The surface our binder covers is a patch of β-strands and loops on HypC, a [NiFe] hydrogenase maturation protein from Thermococcus. It mixes aromatic and aliphatic side chains with charged ones.

Here is the target: MALMLAGRVVEVRDGKAIVDVDGQLREAKLDFVRNVKPGDYVKIYYGIVLEKVTREEAEETLARCSYHRSSKLELTFTVSNLKF

And here is the starting minibinder, 94 residues long: SEDEDEDAEVPPLSLEAFKKIVGNKTVSEVIDKVEKGKPVSSKKVIKAINAVAKAVNKLKKKGKKDLAKAVRKNFVQWLEENDDKIEKAVEAAQ

The binder's third helix lies against target F32 and Y46, while its fourth runs past target L50 and E51 to the target's N-terminus. Every structure and binding outcome we discuss comes from prediction, and none has been measured. Each step edits the baseline, meaning the best binder so far.

## Step 1: Positions 3 and 90

We begin with D to Q at position 3 and V to I at position 90. Binder D3 hydrogen-bonds to target N35 and pairs with K52; binder V90 grazes target Y46. Predicted affinity is essentially unchanged, so the baseline stays. Q3 loses steady contact, while I90 rests on Y46. The effects may cancel, or both may be small.

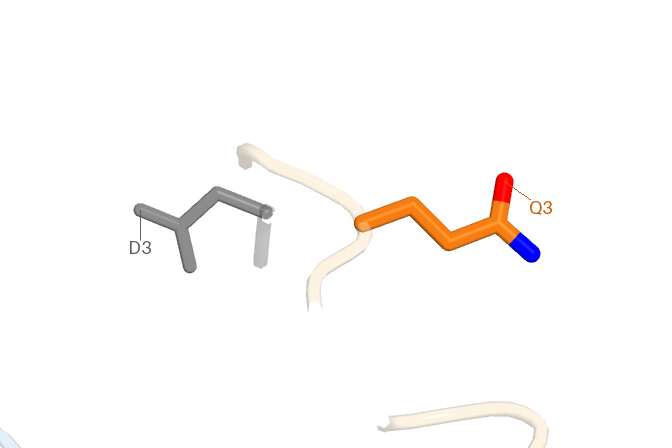
D to Q at position 3, old binder overlaid on the new pose, with the old side chain gray, the new orange, and no target residue (blue elsewhere) near enough to draw. These views use one predicted model apiece and draw its polar contacts as dashes; the text counts only contacts that most of the models share.

## Step 2: Positions 7 and 79

Next come D to E at position 7, a loop site without a steady partner, and L to D at position 79, which lies against target Y45 and L50. Predicted affinity is far lower, and no reliable pose emerges. Putting a carboxylate on that hydrophobic patch is the likely cost.

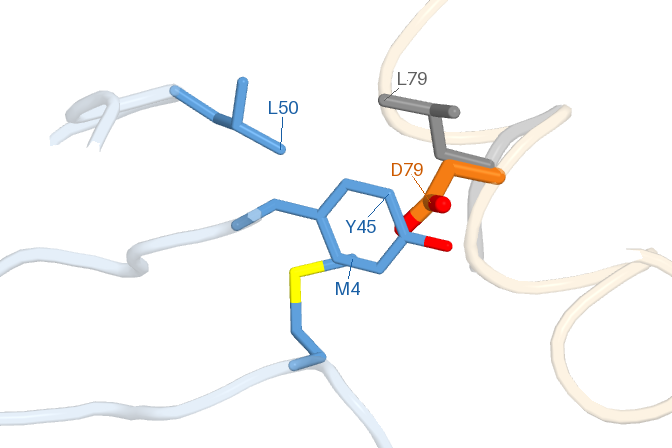
L to D at position 79, overlaid on the earlier pose, with target M4, Y45 and L50.

## Step 3: Positions 2 and 76

Now take E to A at position 2 and V to L at position 76. Only the valine has a steady partner, target L50. The variant underperforms in silico, and its placement is uncertain. Position 76 may be particular about shape, even among hydrophobic residues.

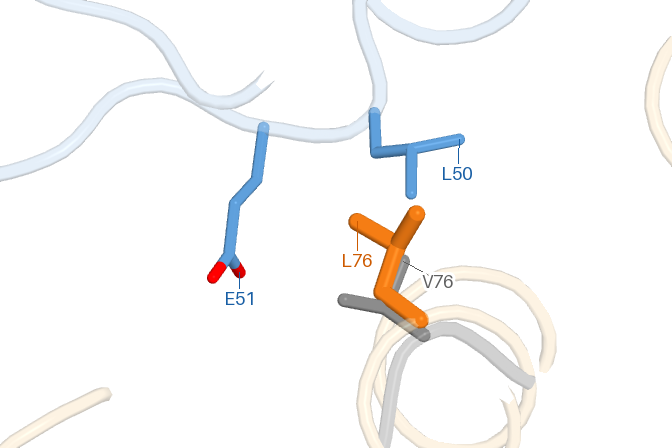
V to L at position 76, overlaid on the earlier pose, with target L50 and E51.

## Step 4: Positions 72 and 73

Here we have R to E at position 72 and K to F at position 73. Both old residues form salt bridges with target E51; the arginine also touches F32 and hydrogen-bonds to the L50 backbone. Predicted affinity is lower. Of those contacts, only the one with F32 survives, suggesting that positive charge helps here.

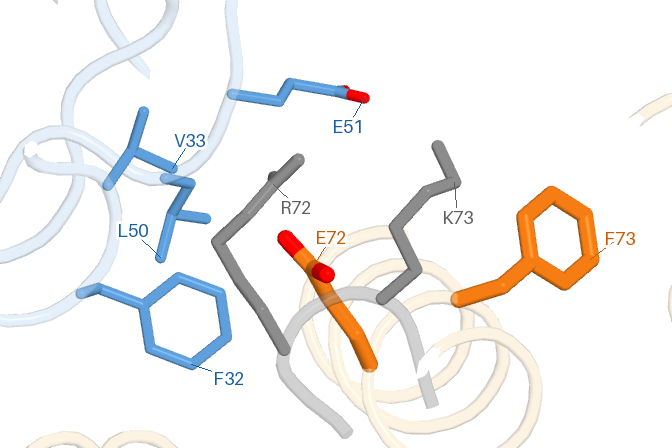
R to E at position 72 and K to F at position 73, with target F32, V33, L50 and E51.

## Step 5: Positions 76 and 79

Consider V to S at position 76 with L to F at position 79. Both originals touch target L50, and the leucine also meets Y45. The pair underperforms badly in silico, with no dependable pose. Serine offers less hydrophobic surface, and phenylalanine may fit poorly.

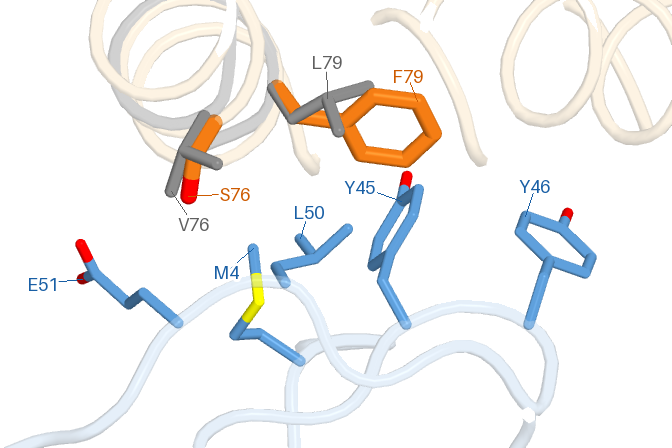
V to S at position 76 and L to F at position 79, overlaid on the earlier pose, with target M4, Y45, Y46, L50 and E51.

## Step 6: Positions 60 and 83

The edits are K to R at position 60 and D to E at position 83. The lysine hydrogen-bonds to the target's F32 backbone, near R34; the aspartate touches target A2 and L3, bonding to the latter's backbone. Predicted affinity is higher, and both edits enter the baseline.

Binder R60 keeps its hydrogen bond and lies against target R34 despite their like charges, as flat guanidinium groups can. Binder E83 touches target M4, bonds to its backbone and forms a salt bridge with target R64. Extra reach plausibly helps, though we cannot divide the credit.

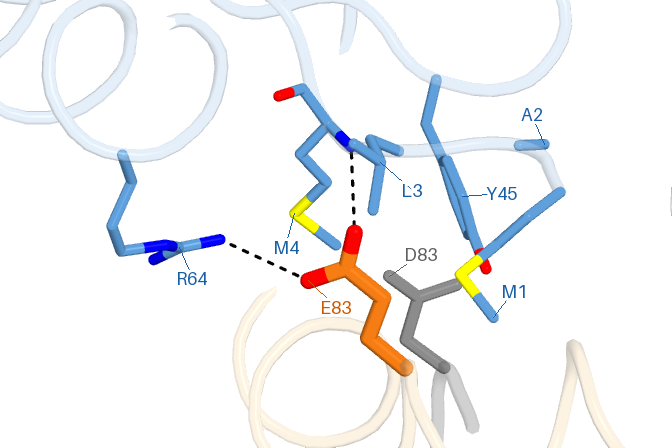
D to E at position 83, with target M1, A2, L3, M4, Y45 and R64.

## Step 7: Positions 86 and 87

I to W at position 86 comes with E to V at position 87. The isoleucine skims target Y45 and Y46, and the glutamate touches M1. Predicted affinity is much lower. Without a trustworthy pose, we can only suspect crowding by tryptophan or loss of the M1 contact.

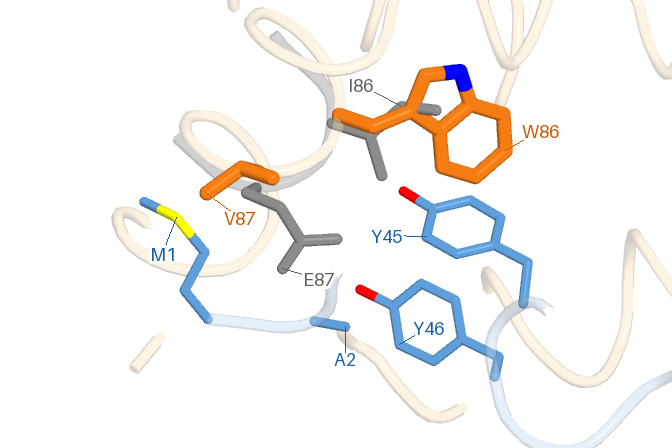
I to W at position 86 and E to V at position 87, overlaid on the earlier pose, with target M1, A2, Y45 and Y46.

## Step 8: Positions 45 and 83

Next is V to A at position 45, on target Y46, with E to D at position 83, on target M4 and R64. In silico, this underperforms by a wide margin. Binder A45 still touches Y46, while D83 switches to hydrogen bonds with target Y45 and the M1 backbone. These may be poor substitutes, though the smaller alanine could also contribute.

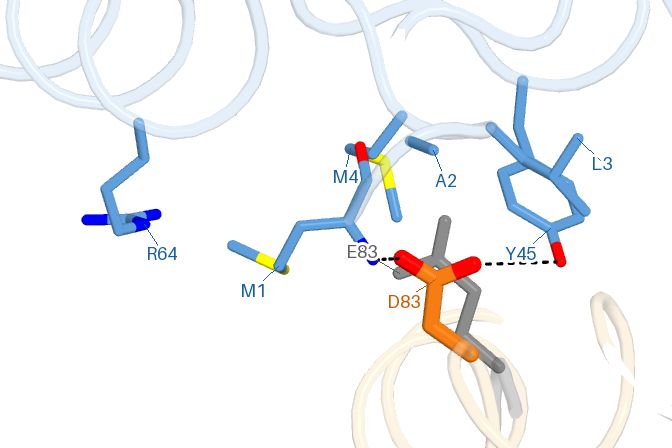
E to D at position 83, with target M1, A2, L3, M4, Y45 and R64.

## Step 9: Positions 45 and 53

Now we see V to E at position 45, on target Y46, and A to Y at position 53, on target D31 and F32. Predicted affinity is far lower. Both keep their partners, and E45 adds a hydrogen bond to target Y45, but binder N57 loses its bond to the D31 backbone. The bulky tyrosine may wedge the helix away.

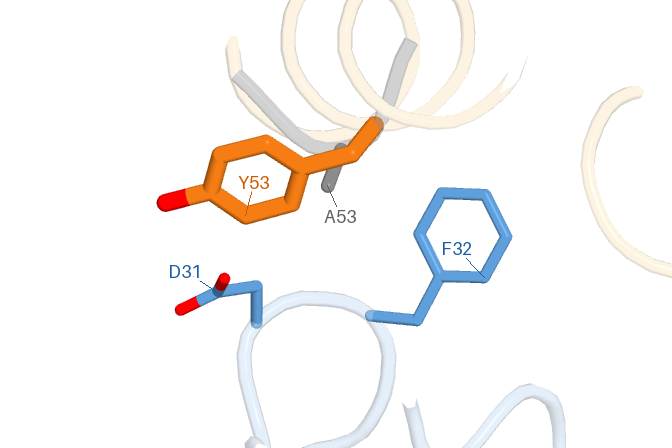
A to Y at position 53, with target D31 and F32.

## Step 10: Positions 7 and 49

Take D to F at position 7 and I to M at position 49. The aspartate has no steady partner; the isoleucine touches target Y46 and I48. This variant greatly outperforms the baseline in silico, and both edits carry forward.

Binder F7 now lies across target K52, V53 and T54, while M49 adds target Y45 to its partners. The ring probably extends the interface, and flexible methionine may settle better among the tyrosines. Either or both could explain the gain.

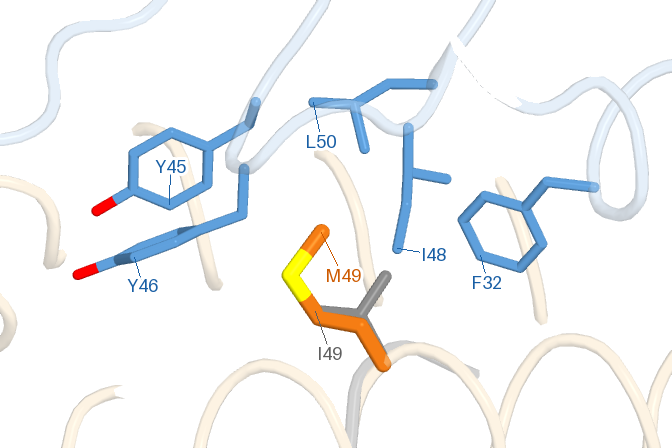
I to M at position 49, with target F32, Y45, Y46, I48 and L50.

## Step 11: Positions 60 and 83

We turn to R to K at position 60, which contacts target F32 and R34, and E to D at position 83, which contacts target M4 and Y45. The result is lower predicted affinity. Lysine keeps the backbone bond but no longer rests on R34, and aspartate hardly reaches the target. Length seems to matter beyond charge.

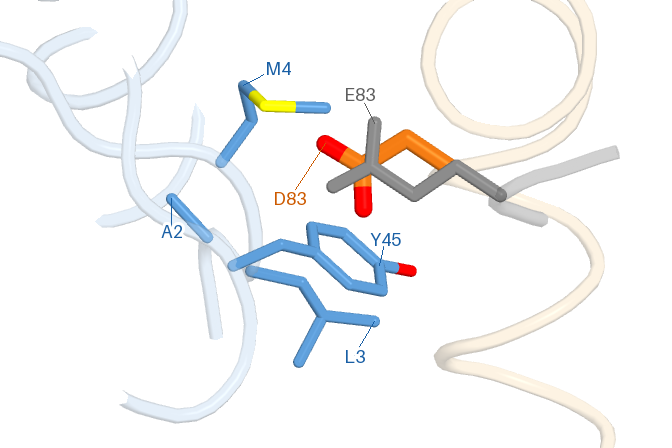
E to D at position 83, with target A2, L3, M4 and Y45.

## Step 12: Positions 50 and 53

N to E at position 50 joins A to L at position 53. The asparagine hydrogen-bonds to target K29, and the alanine sits on D31 and F32. Together they underperform heavily in silico. E50 has no steady partner; L53 keeps its contacts, but binder N57 again loses its backbone bond, hinting that position 53 has little room.

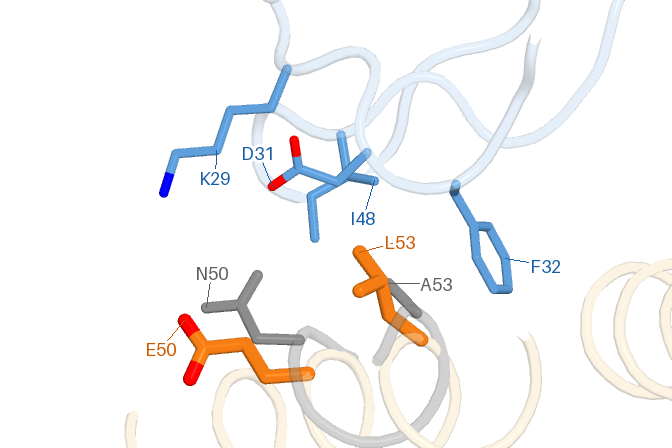
N to E at position 50 and A to L at position 53, with target K29, D31, F32 and I48.

## Step 13: Positions 72 and 79

Next are R to W at position 72 and L to V at position 79. The arginine contacts target F32, V33 and the L50 backbone; the leucine contacts Y45 and L50. Predicted affinity is much lower, and the complex cannot be modelled confidently. Tryptophan may fail to replace the backbone bond, and valine may be too short.

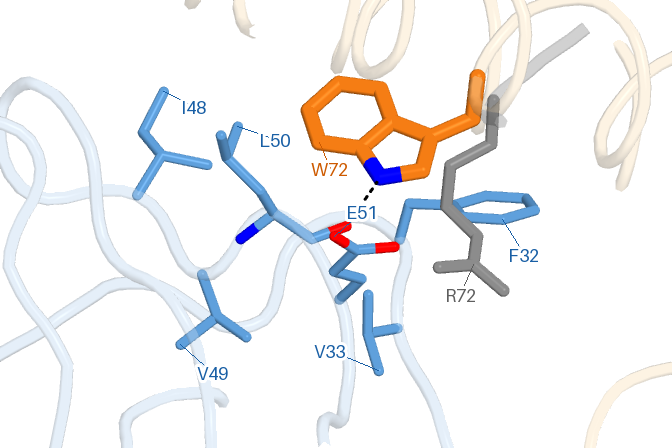
R to W at position 72, with target F32, V33, I48, V49, L50 and E51.

## Step 14: Positions 72 and 73

R to L at position 72 replaces that same arginine, and K to H at position 73 replaces the partner of target E51. The design strongly underperforms in silico. L72 retains only target F32, and H73 makes no lasting contact. The missing hydrogen bond and salt bridge are likely causes.

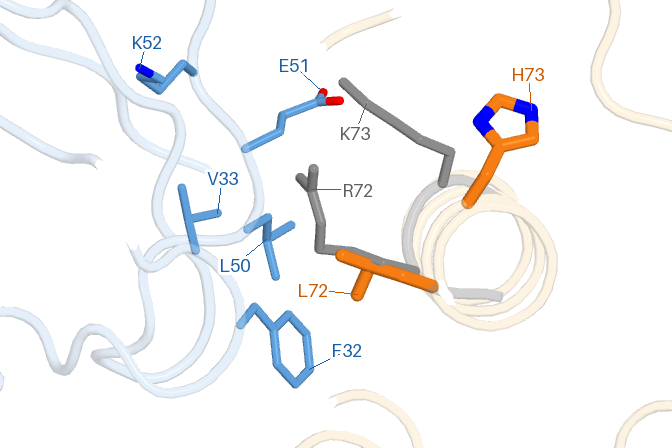
R to L at position 72 and K to H at position 73, with target F32, V33, L50, E51 and K52.

## Step 15: Positions 76 and 83

Consider V to W at position 76, on target L50 and E51, with E to S at position 83, on target M4 and Y45. Predicted affinity ends up far lower, with no convincing pose. Tryptophan may overfill its site, while serine probably lacks glutamate's reach.

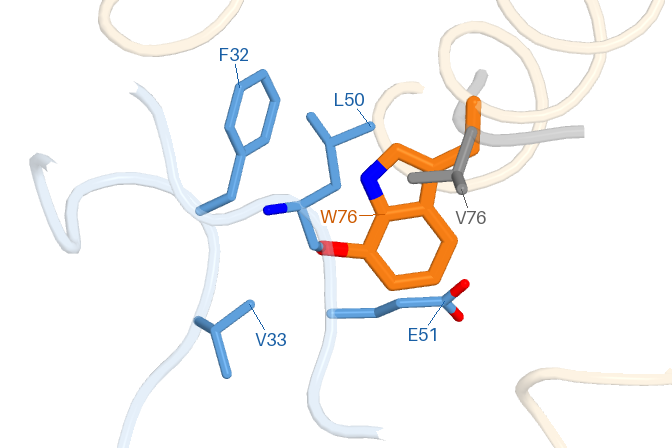
V to W at position 76, with target F32, V33, L50 and E51.

## Step 16: Positions 60 and 73

Here R to K at position 60, beside target F32 and R34, accompanies K to I at position 73, paired with target E51. In silico, the variant underperforms severely. K60 merely brushes F32, I73 loses the salt bridge, and binder E6 lets go of target K52. These losses probably add up.

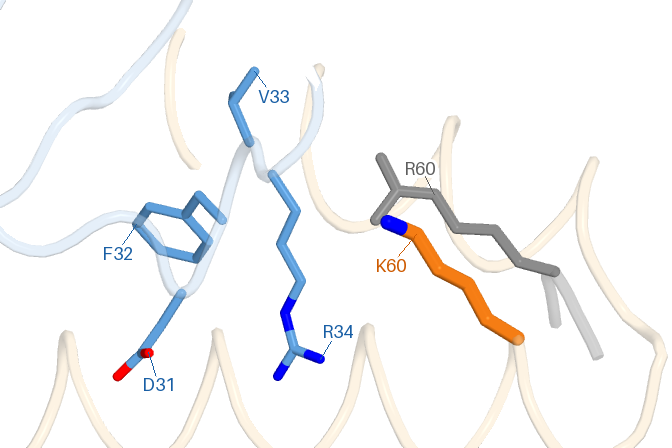
R to K at position 60, with target D31, F32, V33 and R34.

## Step 17: Positions 72 and 79

Now come R to I at position 72, on target F32, V33 and L50, and L to I at position 79, on target Y45 and L50. Predicted affinity is sharply lower. I72 keeps only F32, and I79 trades L50 for target M4. Both positions losing L50 may explain it.

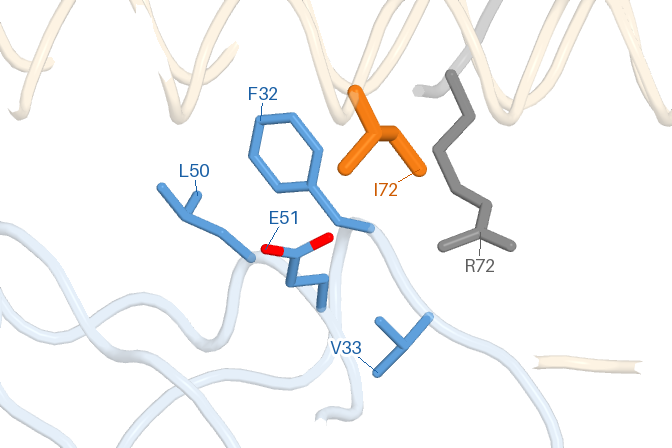
R to I at position 72, with target F32, V33, L50 and E51.

## Step 18: Positions 6 and 46

The edits are E to D at position 6 and I to R at position 46. The glutamate touches target K52 and bonds to its backbone; the isoleucine rests on target Y46. This pair underperforms in silico. D6 preserves its contacts, but R46 scarcely meets the tyrosine, making lost hydrophobic packing the likelier cause.

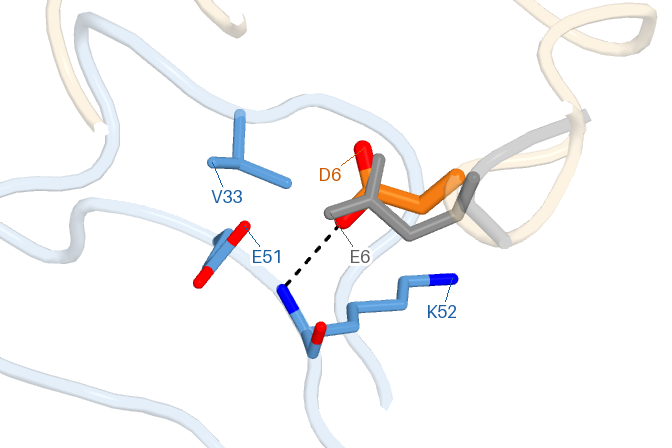
E to D at position 6, with target V33, E51 and K52.

## Step 19: Positions 7 and 87

Take F to D at position 7, on target K52, V53 and T54, with E to V at position 87, on target M1. Predicted affinity is far lower. D7 has no steady partner, binder E6 loses K52, and V87 only grazes target L3. The ring may anchor the loop, although either edit could be costly.

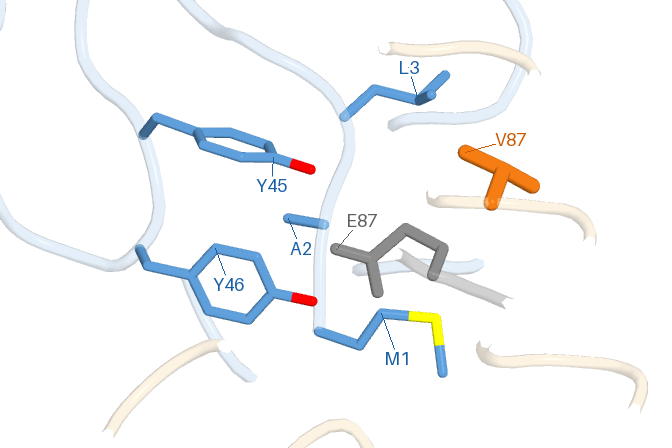
E to V at position 87, with target M1, A2, L3, Y45 and Y46.

## What the target wants

The best design comes from step 10, with a confidently modelled interface and far higher predicted affinity than the start. It carries D to F at position 7, I to M at position 49, K to R at position 60 and D to E at position 83.

Its sequence is: SEDEDEFAEVPPLSLEAFKKIVGNKTVSEVIDKVEKGKPVSSKKVIKAMNAVAKAVNKLRKKGKKDLAKAVRKNFVQWLEENEDKIEKAVEAAQ

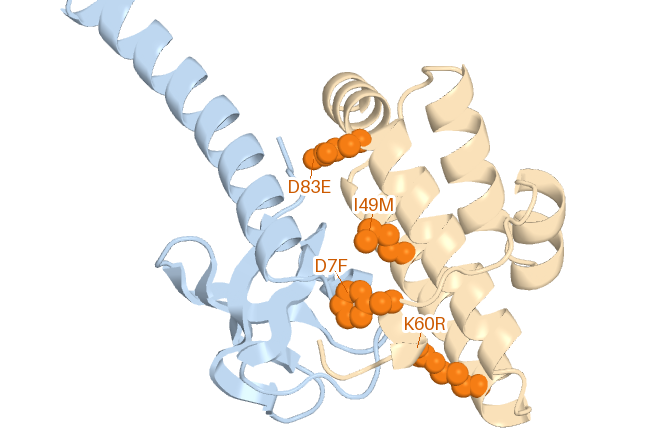
The final complex, target pale blue and binder pale orange, with side chains that differ from the start as orange spheres.

Because edits came in pairs, single-position preferences are inferences. The predictions favor a closely fitted hydrophobic centre: binder V45, I46 and M49 around target Y46, a small A53 against target F32, and binder V76 and L79 on target L50. Binder V52, V56 and F75 also cover F32, but were never varied.

Around that centre, they favor an aromatic ring at position 7 and long charged side chains: arginines at 60 and 72 and glutamate at 83 for backbone hydrogen bonds, lysine at 73 for target E51, and glutamate at 87 beside target M1. They argue against bulk at 53 or 76, charge or altered shape at 79, shorter residues at 60 or 83, and removing the positive charges at 72 and 73.